# Fitting a nanobody to O-acetyl-ADP-ribose deacetylase

We begin with a nanobody of 112 residues, resting against a loop and a neighbouring strand of its target, O-acetyl-ADP-ribose deacetylase. It makes contact through its framework as well as its three variable loops, the CDRs.

The target sequence: MEASINKSRLVLVQGDLTEEETDAIVNAANSRLAGGAGVDGAIHRAGGPSIMAECRKIGYCPTGQAVITTGGNLKAKYVIHTVGPVYRGGTHGEAGLLGSCFTESLKLAASRGLKSVAFPAISTGVYGYPLGEAAEVSLKAIIGYLKEHTDIETVRFVLFDRRSLDAFTEALRKLI

The starting nanobody: EVQLVESGGGLVQAGGSLRLSCVASGITIGNRALAWYRQPPGNERDWVATIDPNEINYADSVKGRFTVSRDNAKNTLYLQMNSLEPEDTATYYCWDWSNRIWGQGTLVTVSS

The predicted pose of the binder on its target:
């Protein structure tokens, strides 16, 4: 599914984030930038050790924030590491923190002159954010950014499975 | 404009204590993610501790000896450093994640 927001393209696709050729891809990281399972593990495996070497120099990324590293051996030039909230029922500011992951990542990409960014779903795995709610928060944040900025030309949501793609597609239809 | 100003550094003997302050202006520090970093002589800047809305985290080398806190009324971030070791000698910097700015730094020297 594709939508035009202001002067930008927002694309939802099922696929492998590590194969994206956007200027940056976004990693669903932990605060220690230590690597892990899921998309985090896949990015470090595909991108090679230079990504982790830069993560170690940075040392930490708080929930709702973003940092940037080399893309290593990835097709993307950069990895933006962002830390989504662990879902604890929605009463600990999780929506604001999740939205911040997207806006901070886009701001960081824009500050480097990057034009295209690919995102995974964030917080929807072991962090437990309900998929439909996460899709809505994530898309609202990206749409809000794109309505006020034209620096990023293309945003891609690269979703691993059909269930996630369907949830994000449904949420996007409600927001446009 | 946002500014961060560190103070409280100085010379201390090993085993001693110091408290560093980082006074913020142009922002309210309340719910912000703020951090302490340090740069030992001749080395790169190392992460020390972060306080954010959900948690406080420490580098392994300082855990149990250093405590970060904030006083919202004084708009100030603190770093309480106990059981200081010569390896803690560094210039200590305050960092604001939202504005991506550093303070000027305060020098801590721990003598053996």
């Amino acid at each position: 599914m594709e939508a035009s927001i202001n002067k930008s393209r927002l694309v939802l696709v099922q696929g492998d984030l590590t194969e994206e050729e956007t200027d940056a891809i976004v990693n669903a990281a932990n605060s220690r930038l230590a690597g892990g399972a899921g998309v985090d593990g896949a990015i470090h495996r595909a991108g090679g050790p230079s990504i982790m070497a830069e993560c170690r120099k940075i040392g930490y990324c708080p929930t709702g924030q973003a940092v940037i590293t080399t893309g290593g051996n990835l097709k993307a030039k950069y990895v933006i590491h962002t830390v989504g909230p662990v879902y604890r029922g929605g009463t600990h500011g999780e929506a604001g923190l999740l939205g911040s992951c997207f806006t901070e990542s886009l701001k960081l990409a824009a500050s480097r002159g990057l034009k295209s960014v690919a995102f995974p779903a964030i917080s929807t795995g072991v962090y437990g954010y309900p998929l439909g709610e996460a899709a809505e928060v994530s898309l609202k944040a990206i749409i809000g950014y794109l309505k006020e900025h034209t620096d990023i030309e293309t945003v891609r949501f690269v979703l691993f499975d059909r269930r996630s793609l369907d949830a994000f597609t449904e949420a996007l239809r409600k927001l446009i | 404009e946002v500014q961060l100003v560190e103070s409280g550094g100085g010379l201390v003997q090993a085993g001693g204590s110091l408290r560093l302050s980082c006074v913020a202006s142009g922002i309210t520090i309340g719910n912000r993610a703020l951090a302490w970093y340090r740069q030992p002589p001749g080395n790169e800047r190392d992460w020390v501790a972060t306080i954010d809305p959900n948690e406080i985290n420490y580098a392994d080398s300082v855990k149990g000896r250093f405590t970060v806190s904030r006083d919202n009324a004084k708009n100030t971030l603190y770093l309480q450093m106990n059981s200081l070791e010569p390896e803690d000698t560094a210039t200590y910097y305050c960092w604001d994640w939202s504005n991506r700015i550093w303070g000027q730094g305060t020098l801590v020297t721990v003598s053996s």

Every structure here comes from a model, and every effect on binding is computed from those structures rather than measured. Numbering runs sequentially along each chain, without an antibody scheme.

In the framework, the binder's Tyr37 hydrogen-bonds to the backbone of target Ile58, while Trp47 lies against target Arg32, Gly59 and Tyr60. Ala33 in CDR1 meets target Pro62, and Thr50 and Asn57 in CDR2 meet Tyr60. From CDR3, Trp97 covers a patch around Pro62, and Arg100 hydrogen-bonds to the backbone of target Ala66.

We build each candidate from the best design so far, which we call the reference, and compare the two.

## Arginine in place of Trp97

We start in CDR3, with arginine in place of Trp97, whose rings touch target Tyr60, Pro62, Gln65 and Val67. This is predicted to weaken binding greatly. The model cannot place the candidate reliably, so we have no new contacts to read. A flexible, charged chain is probably a poor substitute for a broad ring on this largely nonpolar patch.

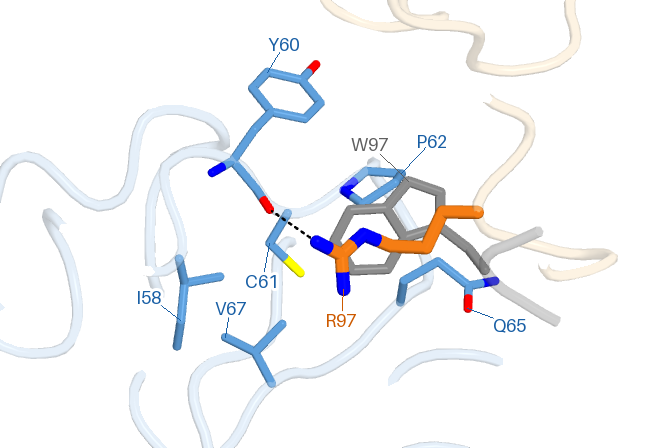
Arginine (orange) in place of Trp97 (gray), with target residues including Tyr60, Pro62, Gln65 and Val67 in blue. Throughout, dashed lines are the polar contacts of just the one model drawn; a bond that most other predictions lack is treated as absent in the text.

## Tryptophan in place of Asn57

The binder's Asn57 rests against target Tyr60 and hydrogen-bonds to it. With tryptophan in its place, affinity is expected to stay about the same, and we keep the reference. The new ring touches target Arg32 and Tyr60 without the hydrogen bond. Elsewhere, binder Arg100 gains a hydrogen bond to target Gln65, while Trp97 loses contact with Tyr60. The gains and losses may simply cancel.

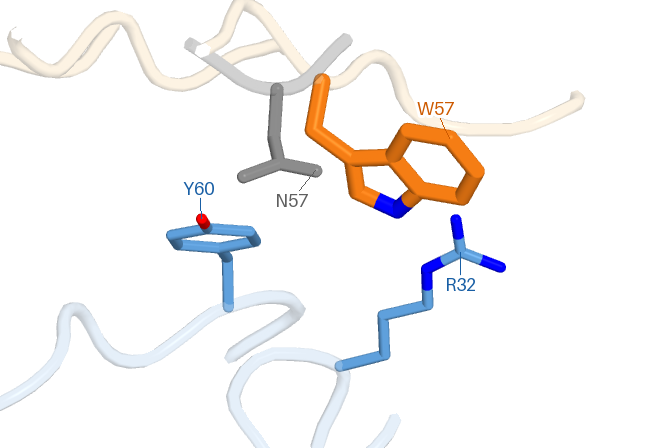
Tryptophan in place of Asn57, beside target Arg32 and Tyr60.

## Isoleucine, lysine and histidine in place of Thr50, Glu55 and Arg100

This candidate has isoleucine in place of Thr50, which contacts target Tyr60; lysine in place of Glu55, which grazes target Ser31 and Tyr60; and histidine in place of Arg100, which bonds to the backbone of target Ala66. Together they are expected to reduce affinity sharply. No dependable pose emerges. Histidine may be too short to reach that backbone, but we cannot separate the edits.

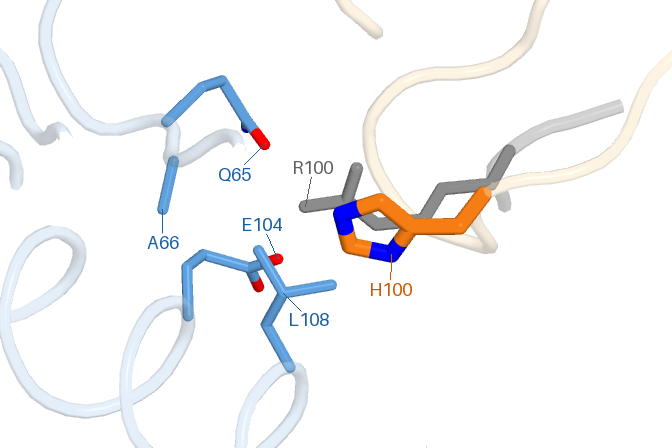
Histidine in place of Arg100, near target Gln65, Ala66, Glu104 and Leu108.

## Glutamate in place of Gly30

Now take glutamate in place of Gly30, a CDR1 residue with no lasting target contact. Predicted binding is essentially unchanged, so glycine stays. The glutamate finds no regular partner either, which probably explains why its charge is tolerated.

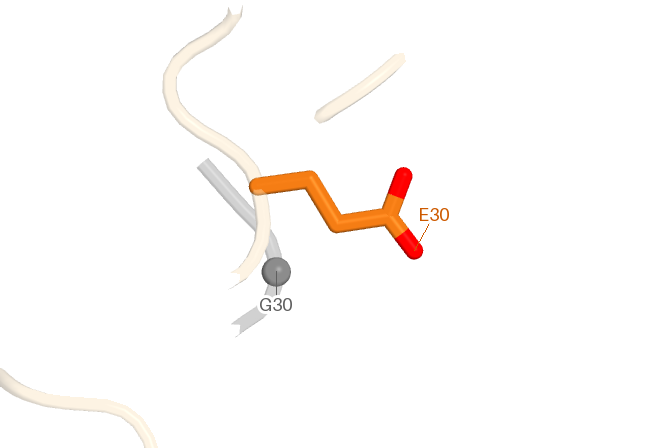
Glutamate in place of Gly30, with no target residue close enough to show.

## Leucine in place of Trp97

We return to the patch formed by target Tyr60, Pro62, Gln65 and Val67, with leucine in place of Trp97. The edit is expected to hurt, and it leaves the binder's placement uncertain. Leucine is hydrophobic but smaller and branched, which suggests that this patch asks for more than a greasy side chain.

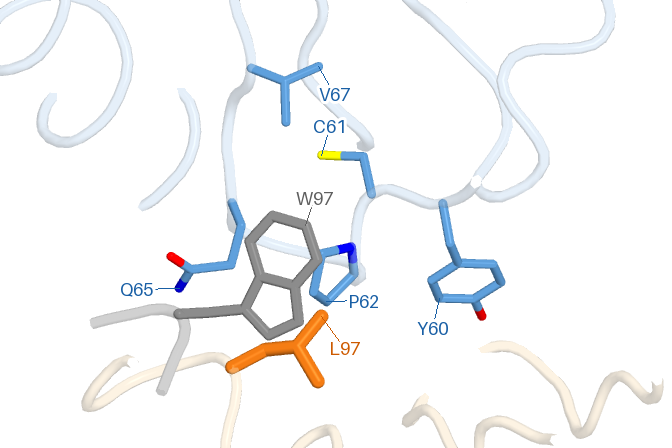
Leucine in place of Trp97, near target Tyr60, Pro62, Gln65 and Val67.

## Arginine, glutamate and histidine in place of Thr50, Asp52 and Tyr58

Here CDR2 takes arginine in place of Thr50, glutamate in place of Asp52 and histidine in place of Tyr58. Thr50 sits against target Tyr60, Asp52 brushes target Tyr60, Pro62 and Thr63, and Tyr58 just reaches target Arg32. The combination is predicted to weaken binding severely. No trustworthy arrangement results. Longer side chains at 50 and 52 might crowd the target loop, though no single edit can be blamed.

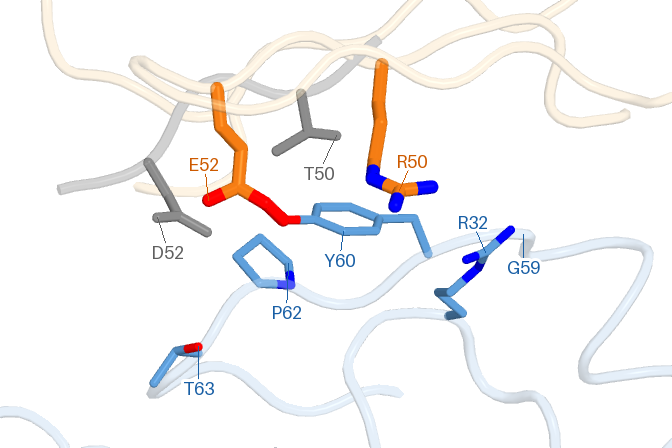
Arginine in place of Thr50 and glutamate in place of Asp52, near target Arg32, Tyr60, Pro62 and Thr63.

## Valine, histidine and phenylalanine in place of Ile29, Asn57 and Trp97

Next we have valine in place of Ile29, which has no consistent target contact; histidine in place of Asn57, which touches and hydrogen-bonds to target Tyr60; and phenylalanine in place of Trp97, which spans target Tyr60, Pro62, Gln65 and Val67. This set is expected to enhance affinity, and all three edits enter the reference.

Val29 remains out of contact, His57 lies against Tyr60 without the hydrogen bond, and Phe97 keeps Tyr60 and Pro62. Compact rings may fit this loop well, but the contacts reveal no obvious gain, and the credit belongs to the group.

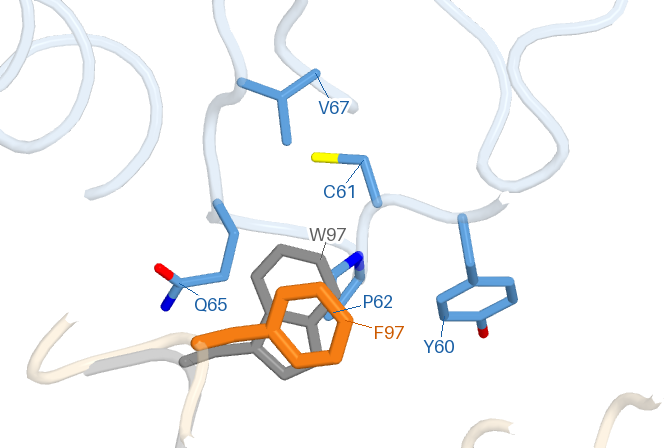
Phenylalanine in place of Trp97, near target Tyr60, Pro62, Gln65 and Val67.

## Alanine in place of Ser98

Ser98, in CDR3, only skims target Gln65, and alanine in its place removes just a hydroxyl group. The edit is predicted to strengthen binding greatly, so we carry it forward.

Alanine also only skims Gln65, but its neighbours shift. Binder Asp52 now rests on target Tyr60, and the backbone of Phe97 hydrogen-bonds to Gln65. Meanwhile, binder Ala33 leaves target Pro62, and Arg100 loses its bond to target Ala66. The benefit seems indirect, perhaps arising from how the whole binder settles.

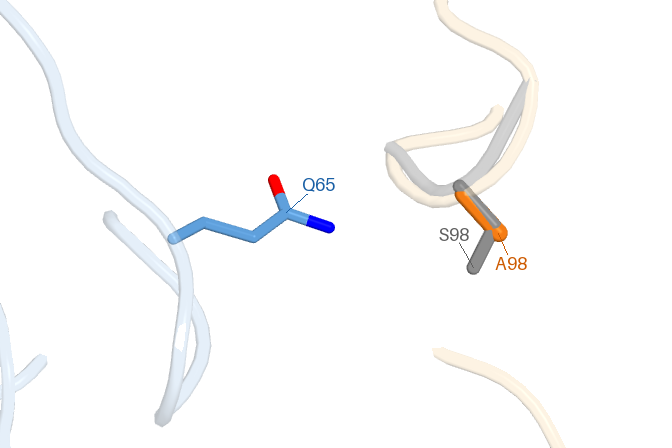
Alanine in place of Ser98 beside target Gln65, with the old binder overlaid on the new pose.

## Leucine in place of Ile56

Leucine in place of Ile56 moves a branch point in a CDR2 side chain that has no persistent target contact. It is expected to help, and leucine joins the reference. It makes no steady contact itself, but binder Ala33 regains target Pro62, and Trp47 picks up target Arg32 again. The altered branching may adjust how the surrounding residues are presented.

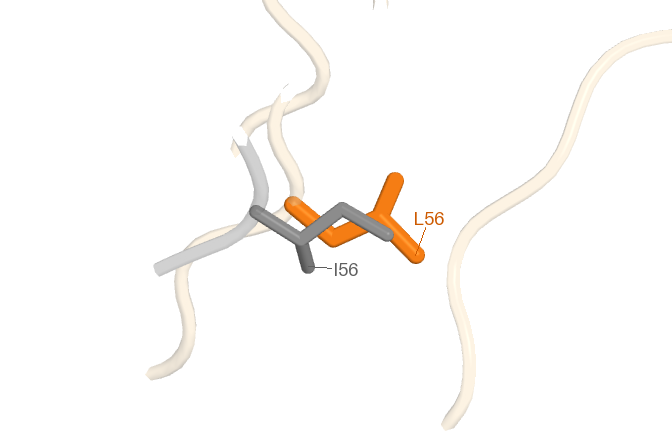
Leucine in place of Ile56, with no target residue near enough to draw.

## Alanine, tyrosine and leucine in place of Asp52, His57 and Phe97

Consider alanine in place of Asp52, tyrosine in place of His57 and leucine in place of Phe97. In the current reference, each old residue touches target Tyr60. Asp52 also hydrogen-bonds to it, His57 reaches target Arg32, and Phe97 meets target Pro62. The edits are expected to reduce affinity drastically, and the model finds no convincing pose. Disturbing several sides of Tyr60 at once is a plausible cause.

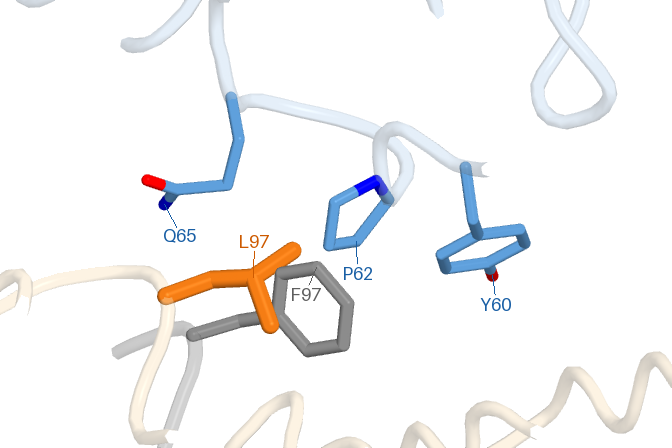
Leucine in place of Phe97, beside target Tyr60, Pro62 and Gln65.

## Glycine in place of Asn31

Back in CDR1, we try glycine in place of Asn31, which has no stable partner on the target. This makes no appreciable difference to predicted binding, and we retain asparagine. Glycine has no partner either, so this side chain appears to matter little to the interface.

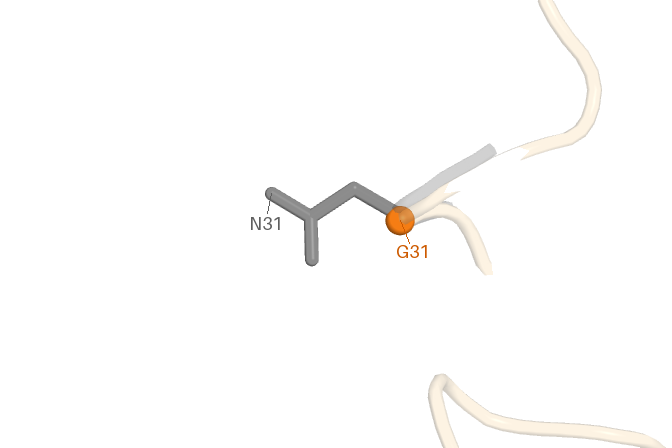
Glycine in place of Asn31, with no target residue within drawing range.

## Arginine in place of His57

The binder's His57 lies against target Arg32 and Tyr60. What happens with arginine in its place? The edit is predicted to weaken binding. Arginine keeps those contacts but brings its positive charge close to that of Arg32, and binder Trp47 loses touch with Arg32. Repulsion probably outweighs the packing and hydrogen bond that binder Glu55 gains with Tyr60.

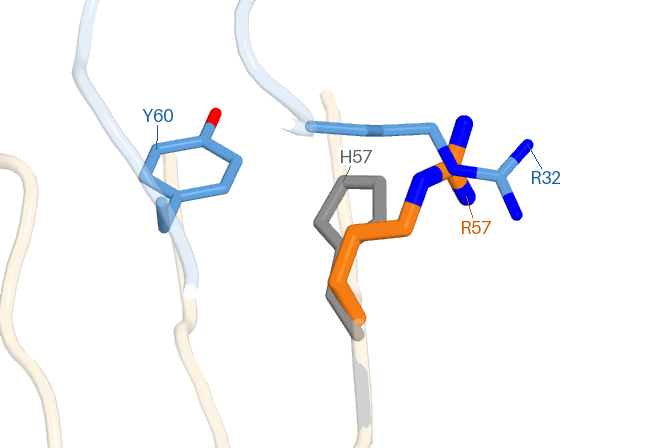
Arginine in place of His57, beside target Arg32 and Tyr60.

## Threonine, serine and glutamine in place of Asp52, His57 and Arg100

This candidate carries threonine in place of Asp52, serine in place of His57 and glutamine in place of Arg100. Asp52 bonds to target Tyr60, and His57 touches target Arg32 and Tyr60. In this reference, Arg100 again bonds to the backbone of target Ala66 and also forms a salt bridge with target Glu104. The combination is expected to hurt.

Thr52 now meets target Pro62, Ser57 hydrogen-bonds to Arg32 while touching Tyr60, and Gln100 rests on target Leu108. Among other shifts, binder Trp47 loses a backbone hydrogen bond with target Lys57, and Phe97 leaves Tyr60. The new contacts apparently cannot repay the losses, including the salt bridge, though each edit's share is unknown.

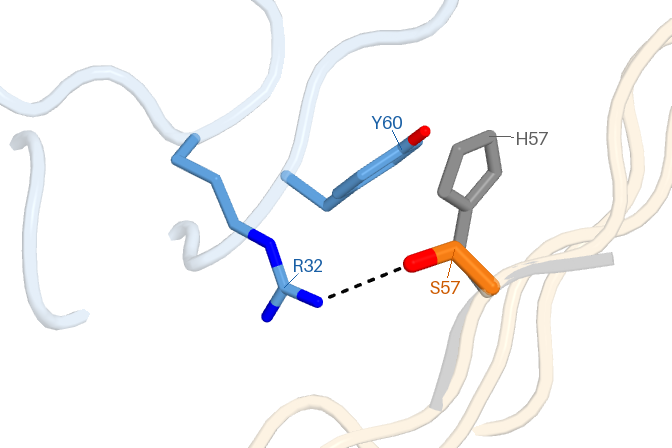
Serine in place of His57 near target Arg32 and Tyr60, with the old binder overlaid on the new pose.

## Proline in place of Thr50

Now we put proline in place of Thr50, which sits against target Tyr60. This is expected to reduce affinity steeply, and no reliable complex emerges. Proline restricts the backbone and removes its hydrogen-bond donor, so it may distort the binder's surface beneath Tyr60.

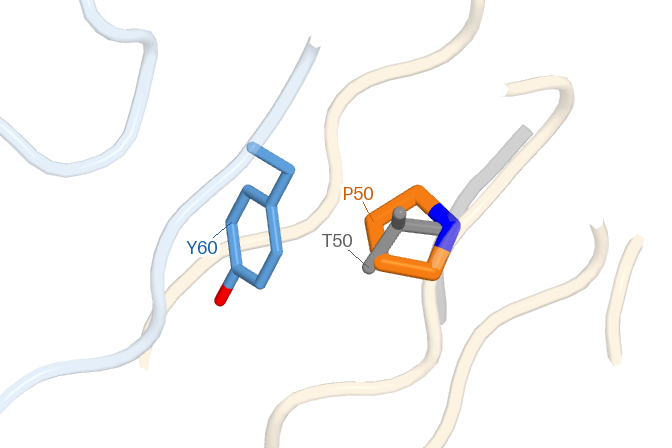
Proline in place of Thr50, beside target Tyr60.

## Leucine in place of Phe97

Here leucine in place of Phe97 comes alone, replacing the ring that touches target Tyr60 and Pro62. It is predicted to weaken binding greatly. Leucine reaches target Pro62, Gln65 and Val67 but misses Tyr60. As with leucine in place of Trp97, the likely lesson is that a flat aromatic face fits here better.

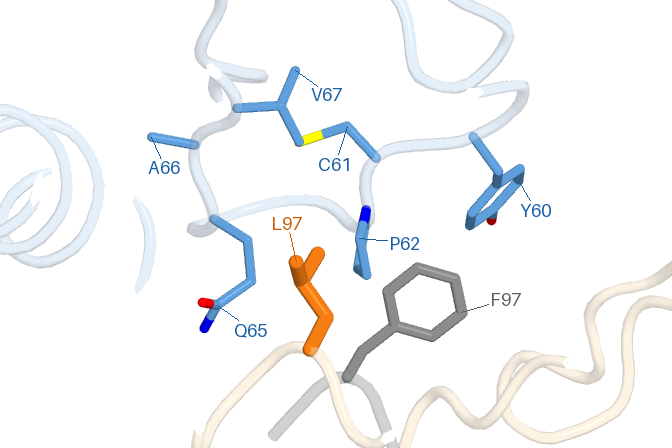
Leucine in place of Phe97, near target Tyr60, Pro62, Gln65 and Val67.

## Glutamine in place of Phe97

Glutamine in place of Phe97 offers a polar amide where the ring meets target Tyr60 and Pro62. The edit is expected to hurt badly. Glutamine touches target Pro62 and Gln65 and hydrogen-bonds to the backbone of Ala66, but it loses Tyr60. That bond seems a poor trade for aromatic packing.

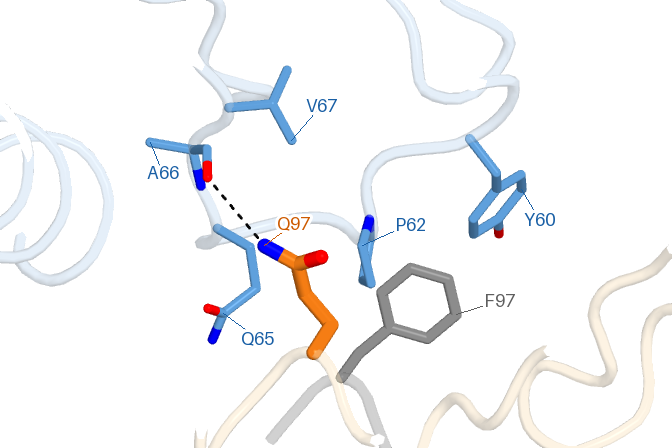
Glutamine in place of Phe97, near target Tyr60, Pro62, Gln65 and Ala66.

## Valine, glutamine and leucine in place of Asp52, His57 and Ala98

Take valine in place of Asp52, which bonds to target Tyr60; glutamine in place of His57, which contacts target Arg32 and Tyr60; and leucine in place of Ala98, which grazes target Gln65. Together they are predicted to weaken binding severely. The pose is too uncertain to interpret. Valine's side chain cannot hydrogen-bond, and leucine might crowd CDR3, but neither explanation is tested alone.

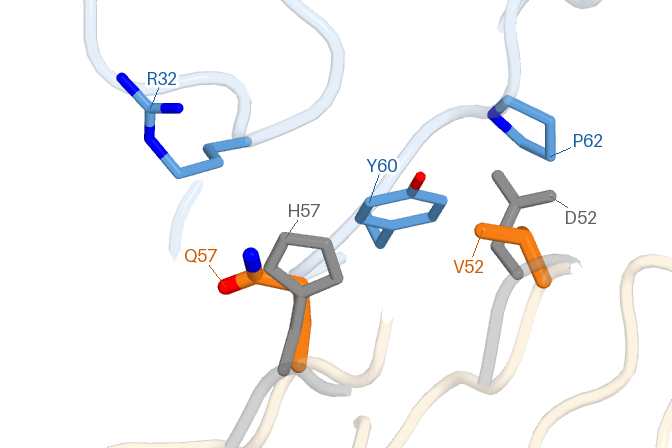
Glutamine in place of His57 and valine in place of Asp52, near target Arg32, Tyr60 and Pro62.

## What this target wants from a binder

The best design has valine in place of Ile29, leucine in place of Ile56, histidine in place of Asn57, phenylalanine in place of Trp97 and alanine in place of Ser98. Its interface is modelled with confidence, and the edits together are expected to enhance affinity greatly over the start.

Its sequence: EVQLVESGGGLVQAGGSLRLSCVASGITVGNRALAWYRQPPGNERDWVATIDPNELHYADSVKGRFTVSRDNAKNTLYLQMNSLEPEDTATYYCWDFANRIWGQGTLVTVSS

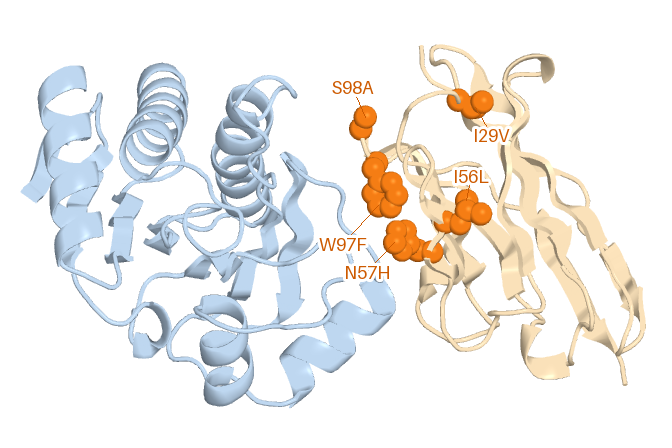
The whole complex, with the target pale blue, the binder pale orange and side chains that differ from the start as orange spheres.

The predictions favor a binder that surrounds target Tyr60 and covers Pro62. The clearest preference is for an aromatic ring at binder position 97. Thr50, Asp52 and His57 complete the setting around Tyr60, with Asp52 supplying a hydrogen bond, although much of their evidence comes from grouped edits.

Around that centre, the best model keeps binder Ala33 against Pro62, Tyr37 and Trp47 bonded to the target's backbone, and positively charged Arg100 reaching target Ala66 and Glu104. None of these is tested alone. The predictions also favor alanine at 98 and leucine at 56, so residues that hardly meet the target deserve attention too.

They disfavor leucine, glutamine or arginine at binder position 97, proline at 50, and a positive charge at 57 beside the target's Arg32.